# A helical minibinder against an Acinetobacter TetR-family regulator

The target was a TetR-family transcriptional regulator from the Acinetobacter calcoaceticus/baumannii complex, possibly a single domain of it. The site combined its N-terminal loop with an adjoining helical surface.

Target sequence: MGPPLKYFGNKDGLFTAICDYRREMFFKDICIAFQPEQTSLKDYLIQTLIRFYKHIIQPEHIAFLRLVIEQTQCNATLSQYLYEKCALDVQNTIAQALLISHQSGEITCTSPDHSSLMYFGILRDIEWRMIMGMPLPPNETEVIDYINYCVDIFLKGHHKV

Starting binder, 63 residues: MKKKLSKEEREELEDAIEELEEYLEEYKKSGEDPDNESDKLLVIQVKDMLKAKKERLEEDDKQ

Predicted structure:
Amino acid sequence: MGPPLKYFGNKDGLFTAICDYRREMFFKDICIAFQPEQTSLKDYLIQTLIRFYKHIIQPEHIAFLRLVIEQTQCNATLSQYLYEKCALDVQNTIAQALLISHQSGEITCTSPDHSSLMYFGILRDIEWRMIMGMPLPPNETEVIDYINYCVDIFLKGHHKV
Amino acid sequence: MKKKLSKEEREELEDAIEELEEYLEEYKKSGEDPDNESDKLLVIQVKDMLKAKKERLEEDDKQ
Repeated sequence: MGPPLKYFGNKDGLFTAICDYRREMFFKDICIAFQPEQTSLKDYLIQTLIRFYKHIIQPEHIAFLRLVIEQTQCNATLSQYLYEKCALDVQNTIAQALLISHQSGEITCTSPDHSSLMYFGILRDIEWRMIMGMPLPPNETEVIDYINYCVDIFLKGHHKV
Repeated sequence: MKKKLSKEEREELEDAIEELEEYLEEYKKSGEDPDNESDKLLVIQVKDMLKAKKERLEEDDKQ
């Protein structure tokens, strides 16, 4: 039990404020709306993962994820709810880009929500290794090469029929 | 250039900054207990959030 908090109320209120702050920082860095008149879907997907990579390697982000994981053991409902809000921002951003591209006929995407989850899974191993303190990630050039490889495969899986 | 804060918005920002600073000071007085990993992880976030709020206050002062 931390000290009483006049503005934030209590430790749970401070944790909620931290989650909201982290959501705002994550959204600002990652969730840029797709504008097909300004960029290709391929370039948009590559650039979004590059921004995601740059965000997730920040020590403050890794420390936040460790805090959330720890809170799940003691307060699973609150931690789960707050974490899910961050995931929805990211999922909706990419799902909308895929839906736009499907509706235009550029790709075939029958489930934008599932495809968005698959897409953001691309960097999950890197994020997990950093949470665990393993000797990763590779340098930025190697991560960019990996992102290009995965986006190519992802788009081949959404080839118009 | 961000919009000038209202009096109420500025007071809320200052209140939040003050409380975050008090939280960090209380943590320092407690000896920064290494056995409480949850507090260590929380303090990292409090420091980052405090920095961002102070930067916003300084930005507002320049307008």

The binder's first helix lay against the loop around target Tyr7 and Phe8. Its second helix crossed target Ile18, Tyr21 and Arg22 and the stretch from Glu60 to Leu67.

All structures and binding effects described here were computed and would need experimental confirmation. In each round, a script made replacements in the best binder so far, called the parent.

## Round 1: Glu12Ile + Leu42Ile

Glu12, in the binder's first helix, grazed target Tyr7, while Leu42, in the second, packed against target Lys11 and Ile18. Compared with the parent, the variant showed essentially no change in predicted affinity. Ile12 rested on the tyrosine and Ile42 shifted to target Leu67, apparently trading one greasy contact for another. The parent was kept.

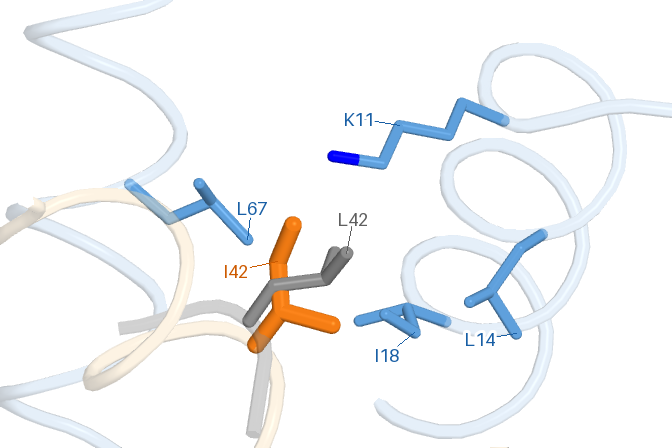
Leu42Ile beside target Lys11, Leu14, Ile18 and Leu67, with the old side chain gray, the new one orange and target residues blue. Throughout, dashed lines are the polar contacts of just the one model drawn; the discussion ignores those that don't recur across predictions.

## Round 2: Val46Lys + Met49Leu

On the binder's second helix, Val46 lightly touched target Leu14 and Ile18, and Met49 lay against target Ile18 and Tyr21. The pair was predicted to be strongly unfavorable and was discarded. No reliable bound arrangement emerged. Placing a charge beside hydrocarbon side chains may have been costly, but so may losing the flexible methionine.

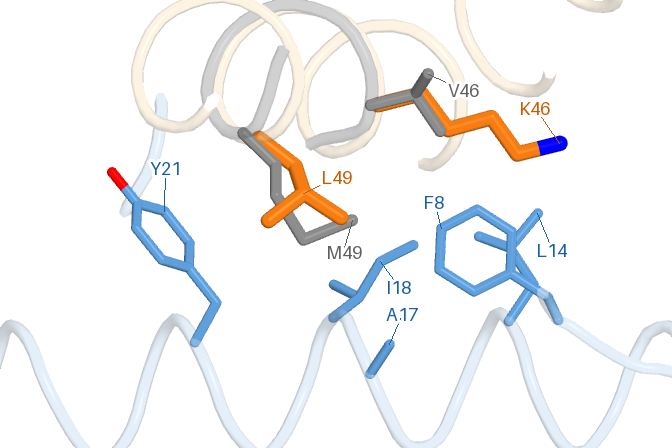
Val46Lys + Met49Leu near target Leu14, Ala17, Ile18 and Tyr21.

## Round 3: Leu20Lys + Gln45Leu

Binder Leu20 leaned on target Phe8. Binder Gln45 packed against target Ile18 and Phe64 and hydrogen-bonded to Arg22 and the Glu60 backbone. When these replacements were modeled, the complex was severely destabilized, leaving its geometry uncertain and the parent in place. Lysine is a poorer hydrophobic partner than leucine, and a leucine side chain cannot hydrogen-bond, so either replacement could have been responsible.

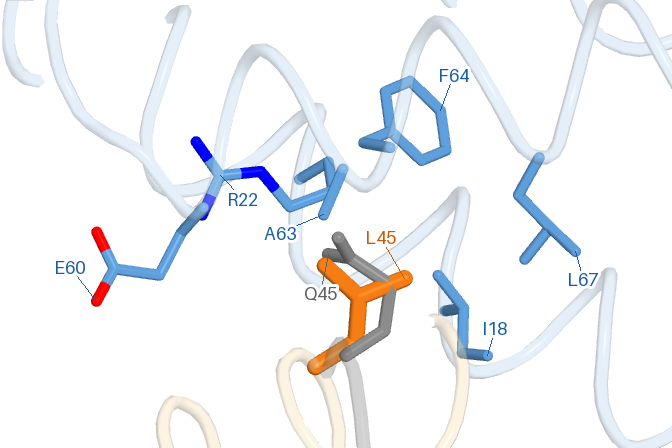
Gln45Leu among target Ile18, Arg22, Glu60 and Phe64.

## Round 4: Glu19Ser + Gln45Asn

Binder Glu19 lay along target Leu5 through Phe8, hydrogen-bonding to the backbone of Lys6, Tyr7 and Phe8. Gln45 still bridged target Arg22 and Glu60. Following the replacements, the complex showed improved predicted binding, and the variant became the parent.

Ser19 touched only target Tyr7 and Phe8, without the hydrogen bonds. Asn45 packed against target Ile18, Arg22 and Glu60, retaining only the bond to the Glu60 backbone. Binder Tyr23, Glu26 and Leu42 newly reached target Leu5, Pro4 and Leu67, respectively. Shorter side chains perhaps let the helices settle more snugly, although their contributions could not be separated.

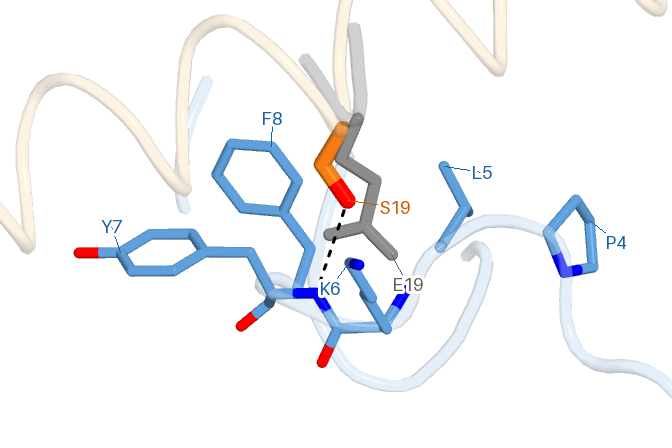
Glu19Ser against the target loop from Pro4 to Phe8.

## Round 5: Asp15Ile + Asn45Arg

Binder Asp15 rested on target Tyr7, and Asn45 sat between target Ile18, Arg22 and Glu60. Relative to the parent, the variant suffered a large loss of predicted affinity and was dropped. Its placement could not be established. A long, positive arginine plausibly crowded the site and repelled target Arg22, though Ile15 may also have contributed.

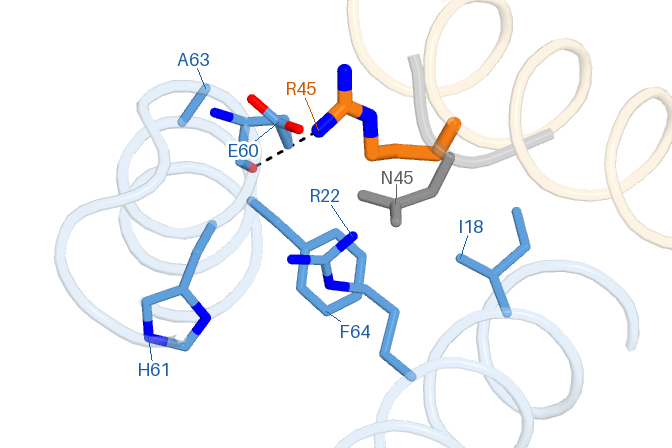
Asn45Arg near target Ile18, Arg22, Glu60 and Phe64.

## Round 6: Glu26Trp + Ala52Tyr

Glu26, on the binder's first helix, touched target Pro4, and Ala52, on the second, touched target Tyr21. The computed effect was favorable, and both replacements were carried forward.

Trp26 spread over target Gly2, Pro3 and Pro4 and hydrogen-bonded to the Met1 backbone. Tyr52 packed against target Tyr21 and Met25 and hydrogen-bonded to Glu24. Aromatic faces pair well with prolines, methionines and other aromatics, so either or both probably helped by covering more surface.

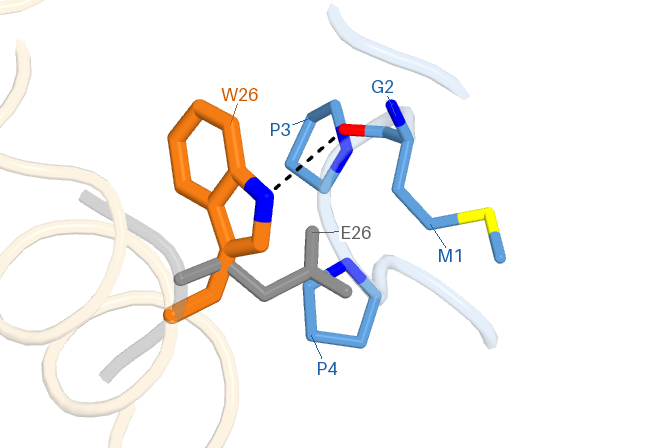
Glu26Trp alongside target Met1, Gly2, Pro3 and Pro4.

## Round 7: Ala16Glu + Val46Ser

Binder Ala16 contacted target Tyr7, and Val46 now contacted target Leu14. In the model, the stability of the complex was about the same, so the parent stood. Glu16 still lay against the tyrosine, while Ser46 only brushed target Leu14 and Ile18. Binder Leu42 also reached target Leu14, possibly compensating for the missing valine.

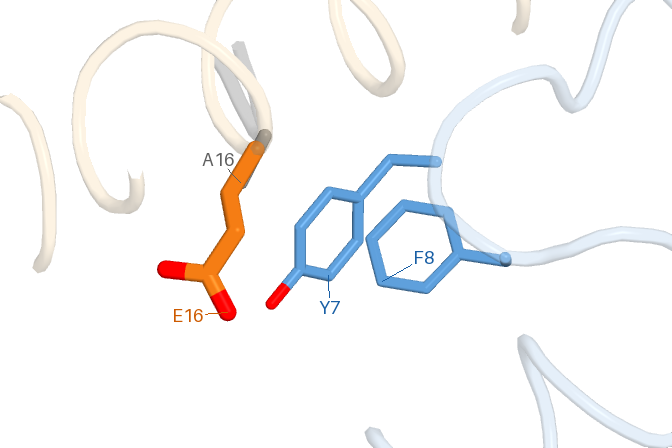
Ala16Glu beside target Tyr7 and Phe8.

## Round 8: Trp26Leu + Met49Ile

Binder Trp26 covered the target's N-terminus, and Met49 now lay against target Ala17 and Tyr21. With these replacements, predicted binding was impaired, and neither was retained.

Leu26 kept the target prolines but lost Gly2 and the bond to Met1. Ile49 exchanged target Ala17 for Ile18. Hydrogen bonds from binder Glu12 to target Tyr7 and from the binder's Asp48 backbone to target Tyr21 also disappeared. Reduced loop coverage and awkward branching at position 49 were both plausible causes.

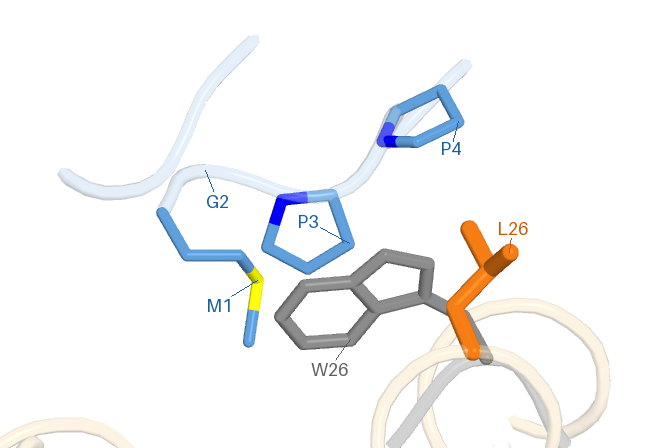
Trp26Leu against target Met1 through Pro4.

## Round 9: Glu12Ile + Met49His

Binder Glu12 hydrogen-bonded to target Tyr7, while Met49 spanned target Ala17 and Tyr21. Against the parent, the variant lost predicted affinity and was set aside.

Ile12 merely packed on the tyrosine. His49 met target Ile18 and Tyr21, and the binder's Asp48 backbone again lost its bond to Tyr21. Because Glu12Ile had been tolerated in round 1, albeit in another parent, suspicion fell on the rigid, polar histidine in a hydrophobic setting.

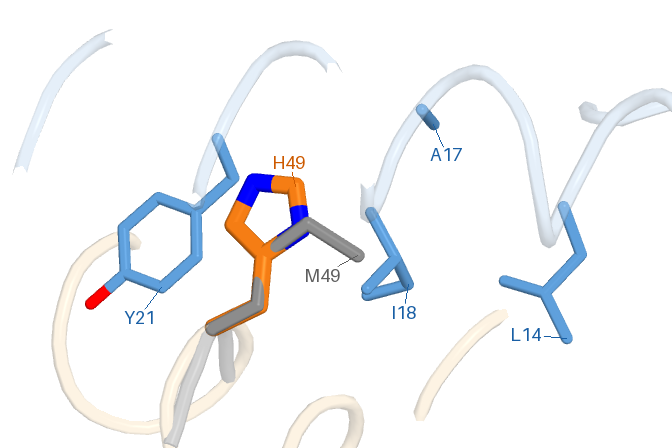
Met49His near target Leu14, Ala17, Ile18 and Tyr21.

## Round 10: Leu42Ile + Ile44Arg

On the binder's second helix, Leu42 touched target Lys11 and Leu67, and Ile44 touched target Glu60 and Ala63. The pair had no appreciable predicted effect and was not adopted. Ile42 nestled against target Phe15, Ile18 and Leu67, but Arg44 scarcely reached target Glu60, despite their opposite charges. Binder Asp39 lost its salt bridge to target Lys11. Gains and losses may have canceled.

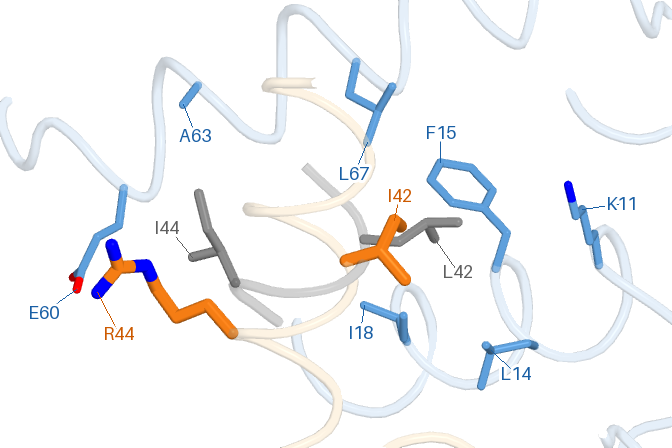
Leu42Ile + Ile44Arg with target Lys11, Phe15, Ile18, Glu60, Ala63 and Leu67.

## Round 11: Ile44Lys + Met49Pro

Binder Ile44 bordered target Glu60 and Ala63, and Met49 covered target Ala17 and Tyr21. Modeling the replacements gave a destabilized complex, so the parent remained.

Lys44 retained only target Glu60, and Pro49 only target Tyr21. The binder shifted, pulling its Glu12, Asp15 and Ala16 away from target Tyr7. Proline, which disrupts helical backbone hydrogen bonding, was the likelier cause, since a positive residue at 44 had just been tolerated.

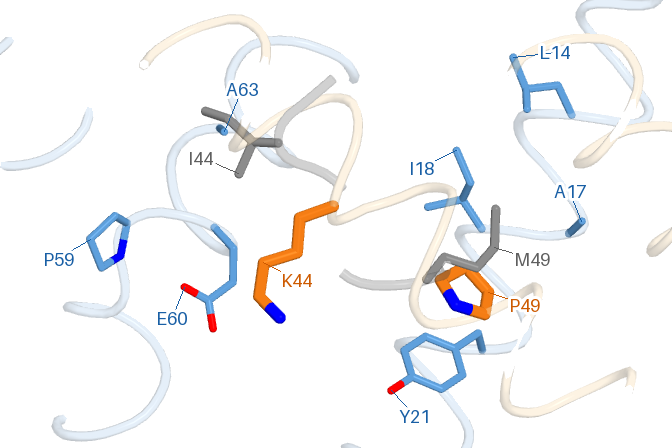
Ile44Lys + Met49Pro near target Ala17, Tyr21, Glu60 and Ala63.

## Round 12: Asp15Ala + Glu22Ser

Asp15 and Glu22, on the binder's first helix, touched target Tyr7 and Pro4, respectively. After the replacements, predicted binding was essentially unchanged, as was the choice of parent. Both smaller residues preserved those contacts, suggesting that the carboxylates had contributed little.

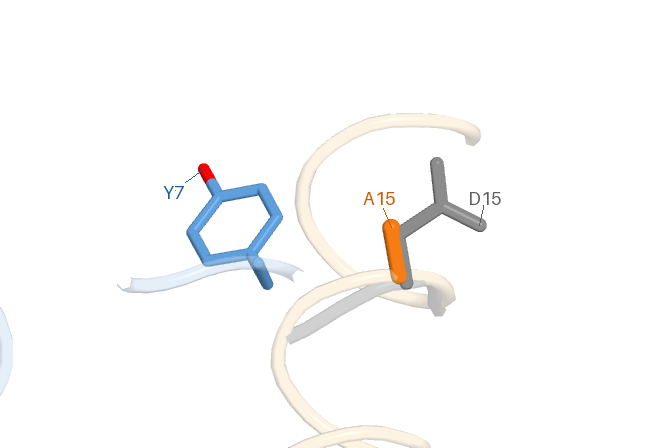
Asp15Ala next to target Tyr7.

## Round 13: Asp15Glu + Leu42Phe

Binder Asp15 adjoined target Tyr7, and Leu42 lay between target Lys11 and Leu67. The variant's predicted affinity was close to that of the parent, which was retained. Glu15 stayed on the tyrosine, while Phe42 added target Leu14, Phe15 and Ile18 to its contacts. The wider packing did not explain the flat result.

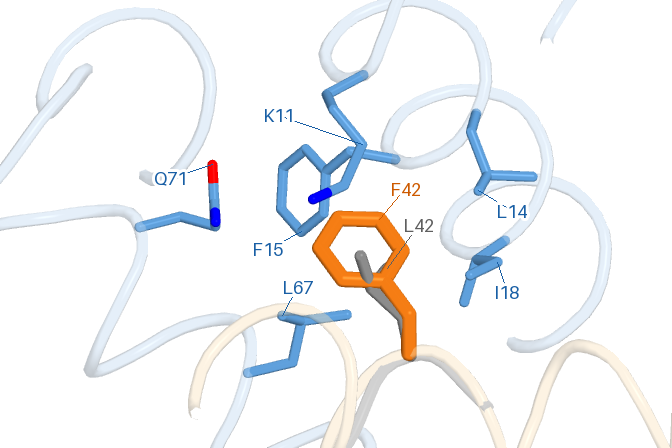
Leu42Phe among target Lys11, Leu14, Phe15, Ile18 and Leu67.

## Round 14: Leu42Met + Lys47Arg

Binder Leu42 contacted target Lys11 and Leu67, whereas Lys47, on the same helix, had no lasting target partner. The computed effect was neutral, and the parent was kept. Met42 reached the same residues as phenylalanine had, and Arg47 remained unengaged. The patch seemed to accept hydrophobic side chains of varied shape.

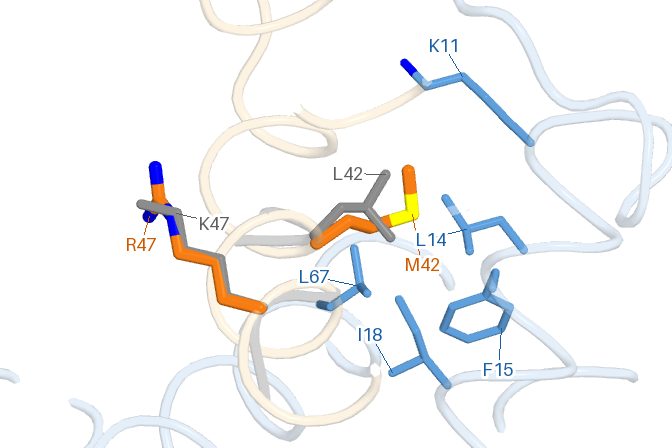
Leu42Met + Lys47Arg with target Lys11, Leu14, Phe15, Ile18 and Leu67.

## Round 15: Ser19Thr + Leu42Phe

Binder Ser19 touched target Tyr7 and Phe8, and Leu42 again started against target Lys11 and Leu67. The modeled complex was about as stable as before, and neither replacement was kept. Thr19 added target Leu5 and a hydrogen bond to the Tyr7 backbone. Phe42 repeated its broad packing, while binder Leu41 lost target Ala63. Extra contacts again brought no evident advantage.

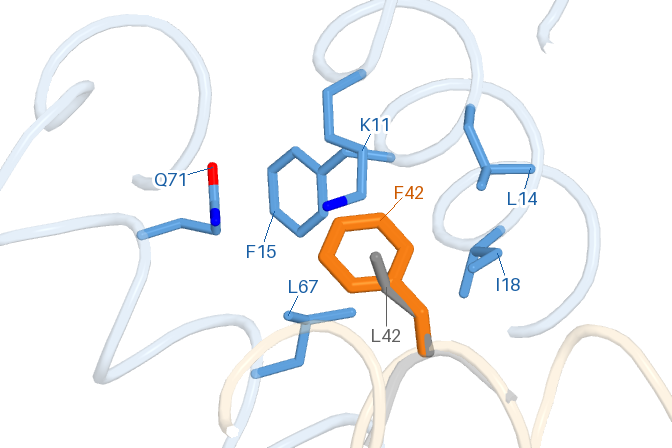
Leu42Phe facing target Lys11, Leu14, Phe15, Ile18 and Leu67.

## Round 16: Glu12Lys + Ile44Met

Binder Glu12 made its hydrogen bond to target Tyr7, and Ile44 packed against target Glu60 and Ala63. Following the replacements, predicted binding held steady, and the parent stayed. Lys12 only skimmed the tyrosine, while Met44 extended to target Pro59. The lost bond was probably worth little, as is common near solvent.

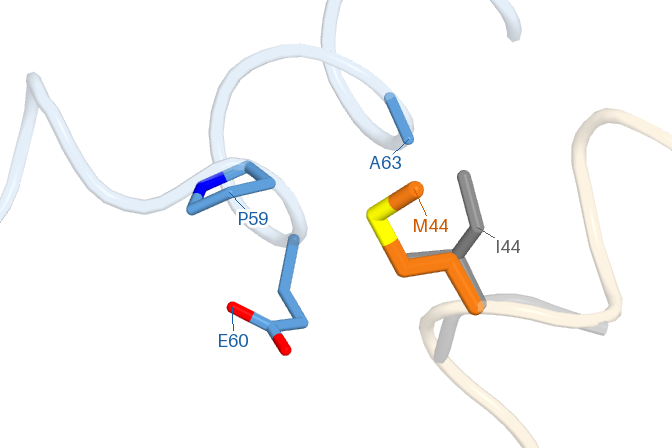
Ile44Met beside target Pro59, Glu60 and Ala63.

## Round 17: Ser38His + Met49Gly

Ser38, on the binder's second helix, lay just within reach of target Lys11, Leu67 and Glu70. Met49 rested on target Ala17 and Tyr21. Compared with the parent, the variant showed lower predicted affinity and was rejected.

His38 packed against target Leu67 and Glu70 and hydrogen-bonded to the latter, but Gly49 hardly reached target Tyr21. Removing methionine's packing, together with glycine's poor helix propensity, probably outweighed the new bond.

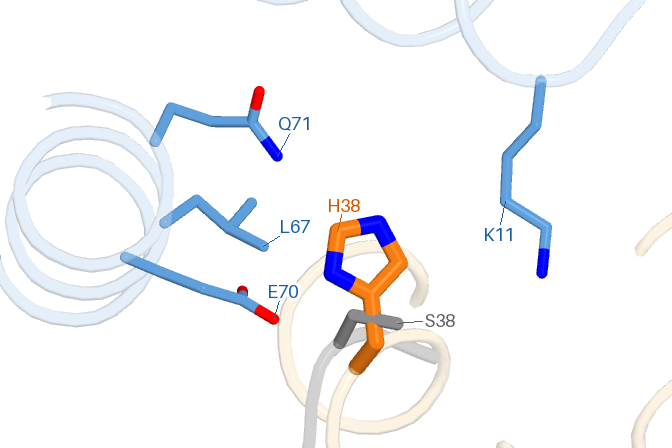
Ser38His near target Lys11, Leu67 and Glu70.

## Round 18: Asp39Lys + Ile44Val

On the binder's second helix, Asp39 formed a salt bridge with target Lys11, and Ile44 touched target Glu60 and Ala63. The predicted effect was negligible, leaving the parent in place. Lys39 found no stable partner, Val44 preserved both contacts, and binder Ser38 gained a hydrogen bond to target Glu70. The salt bridge appeared dispensable, or its loss was offset.

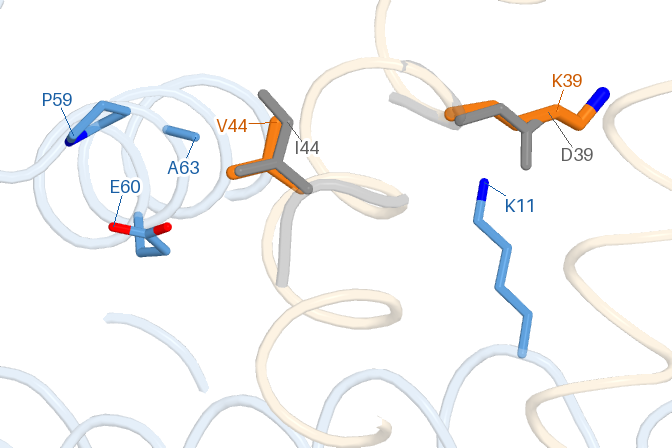
Asp39Lys + Ile44Val with target Lys11, Pro59, Glu60 and Ala63.

## The resulting binder

The best design came from round 6 and carried Glu19Ser + Gln45Asn + Glu26Trp + Ala52Tyr. It was predicted to bind better than the starting design, with a confidently modeled interface.

Final sequence: MKKKLSKEEREELEDAIESLEEYLEWYKKSGEDPDNESDKLLVINVKDMLKYKKERLEEDDKQ

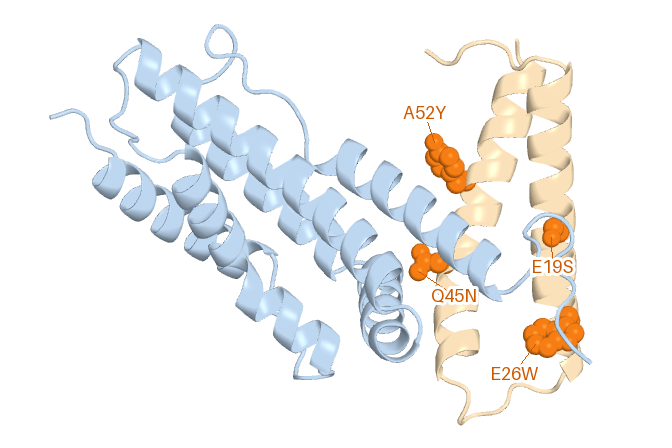
The final complex, with the target pale blue, the binder pale orange and side chains differing from the start as orange spheres.

## What the target asks of a binder

The predictions favored a compact polar residue at binder position 45, where asparagine bonded to the target's Glu60 backbone, and methionine at 49, against target Ala17 and Tyr21. Every variant lacking that methionine fared worse. They also favored aromatics at 26, over the target's N-terminal prolines, and at 52, beside target Tyr21 and Met25, with serine or threonine at 19. Because replacements came in pairs, these individual preferences remained inferences.

Binder Leu20, Tyr23 and Leu41 supplied further packing, and Asp48 paired with target Tyr21 and Arg22, although none was tested alone. Position 42 accepted several hydrophobic residues without predicted gain, and 12, 15, 16, 22, 39 and 44 tolerated changes in size or charge.

The predictions argued against leucine or arginine at 45, against replacing Met49, and against lysine at 20 or 46, where the binder faced the target's hydrophobic Phe8 and Leu14.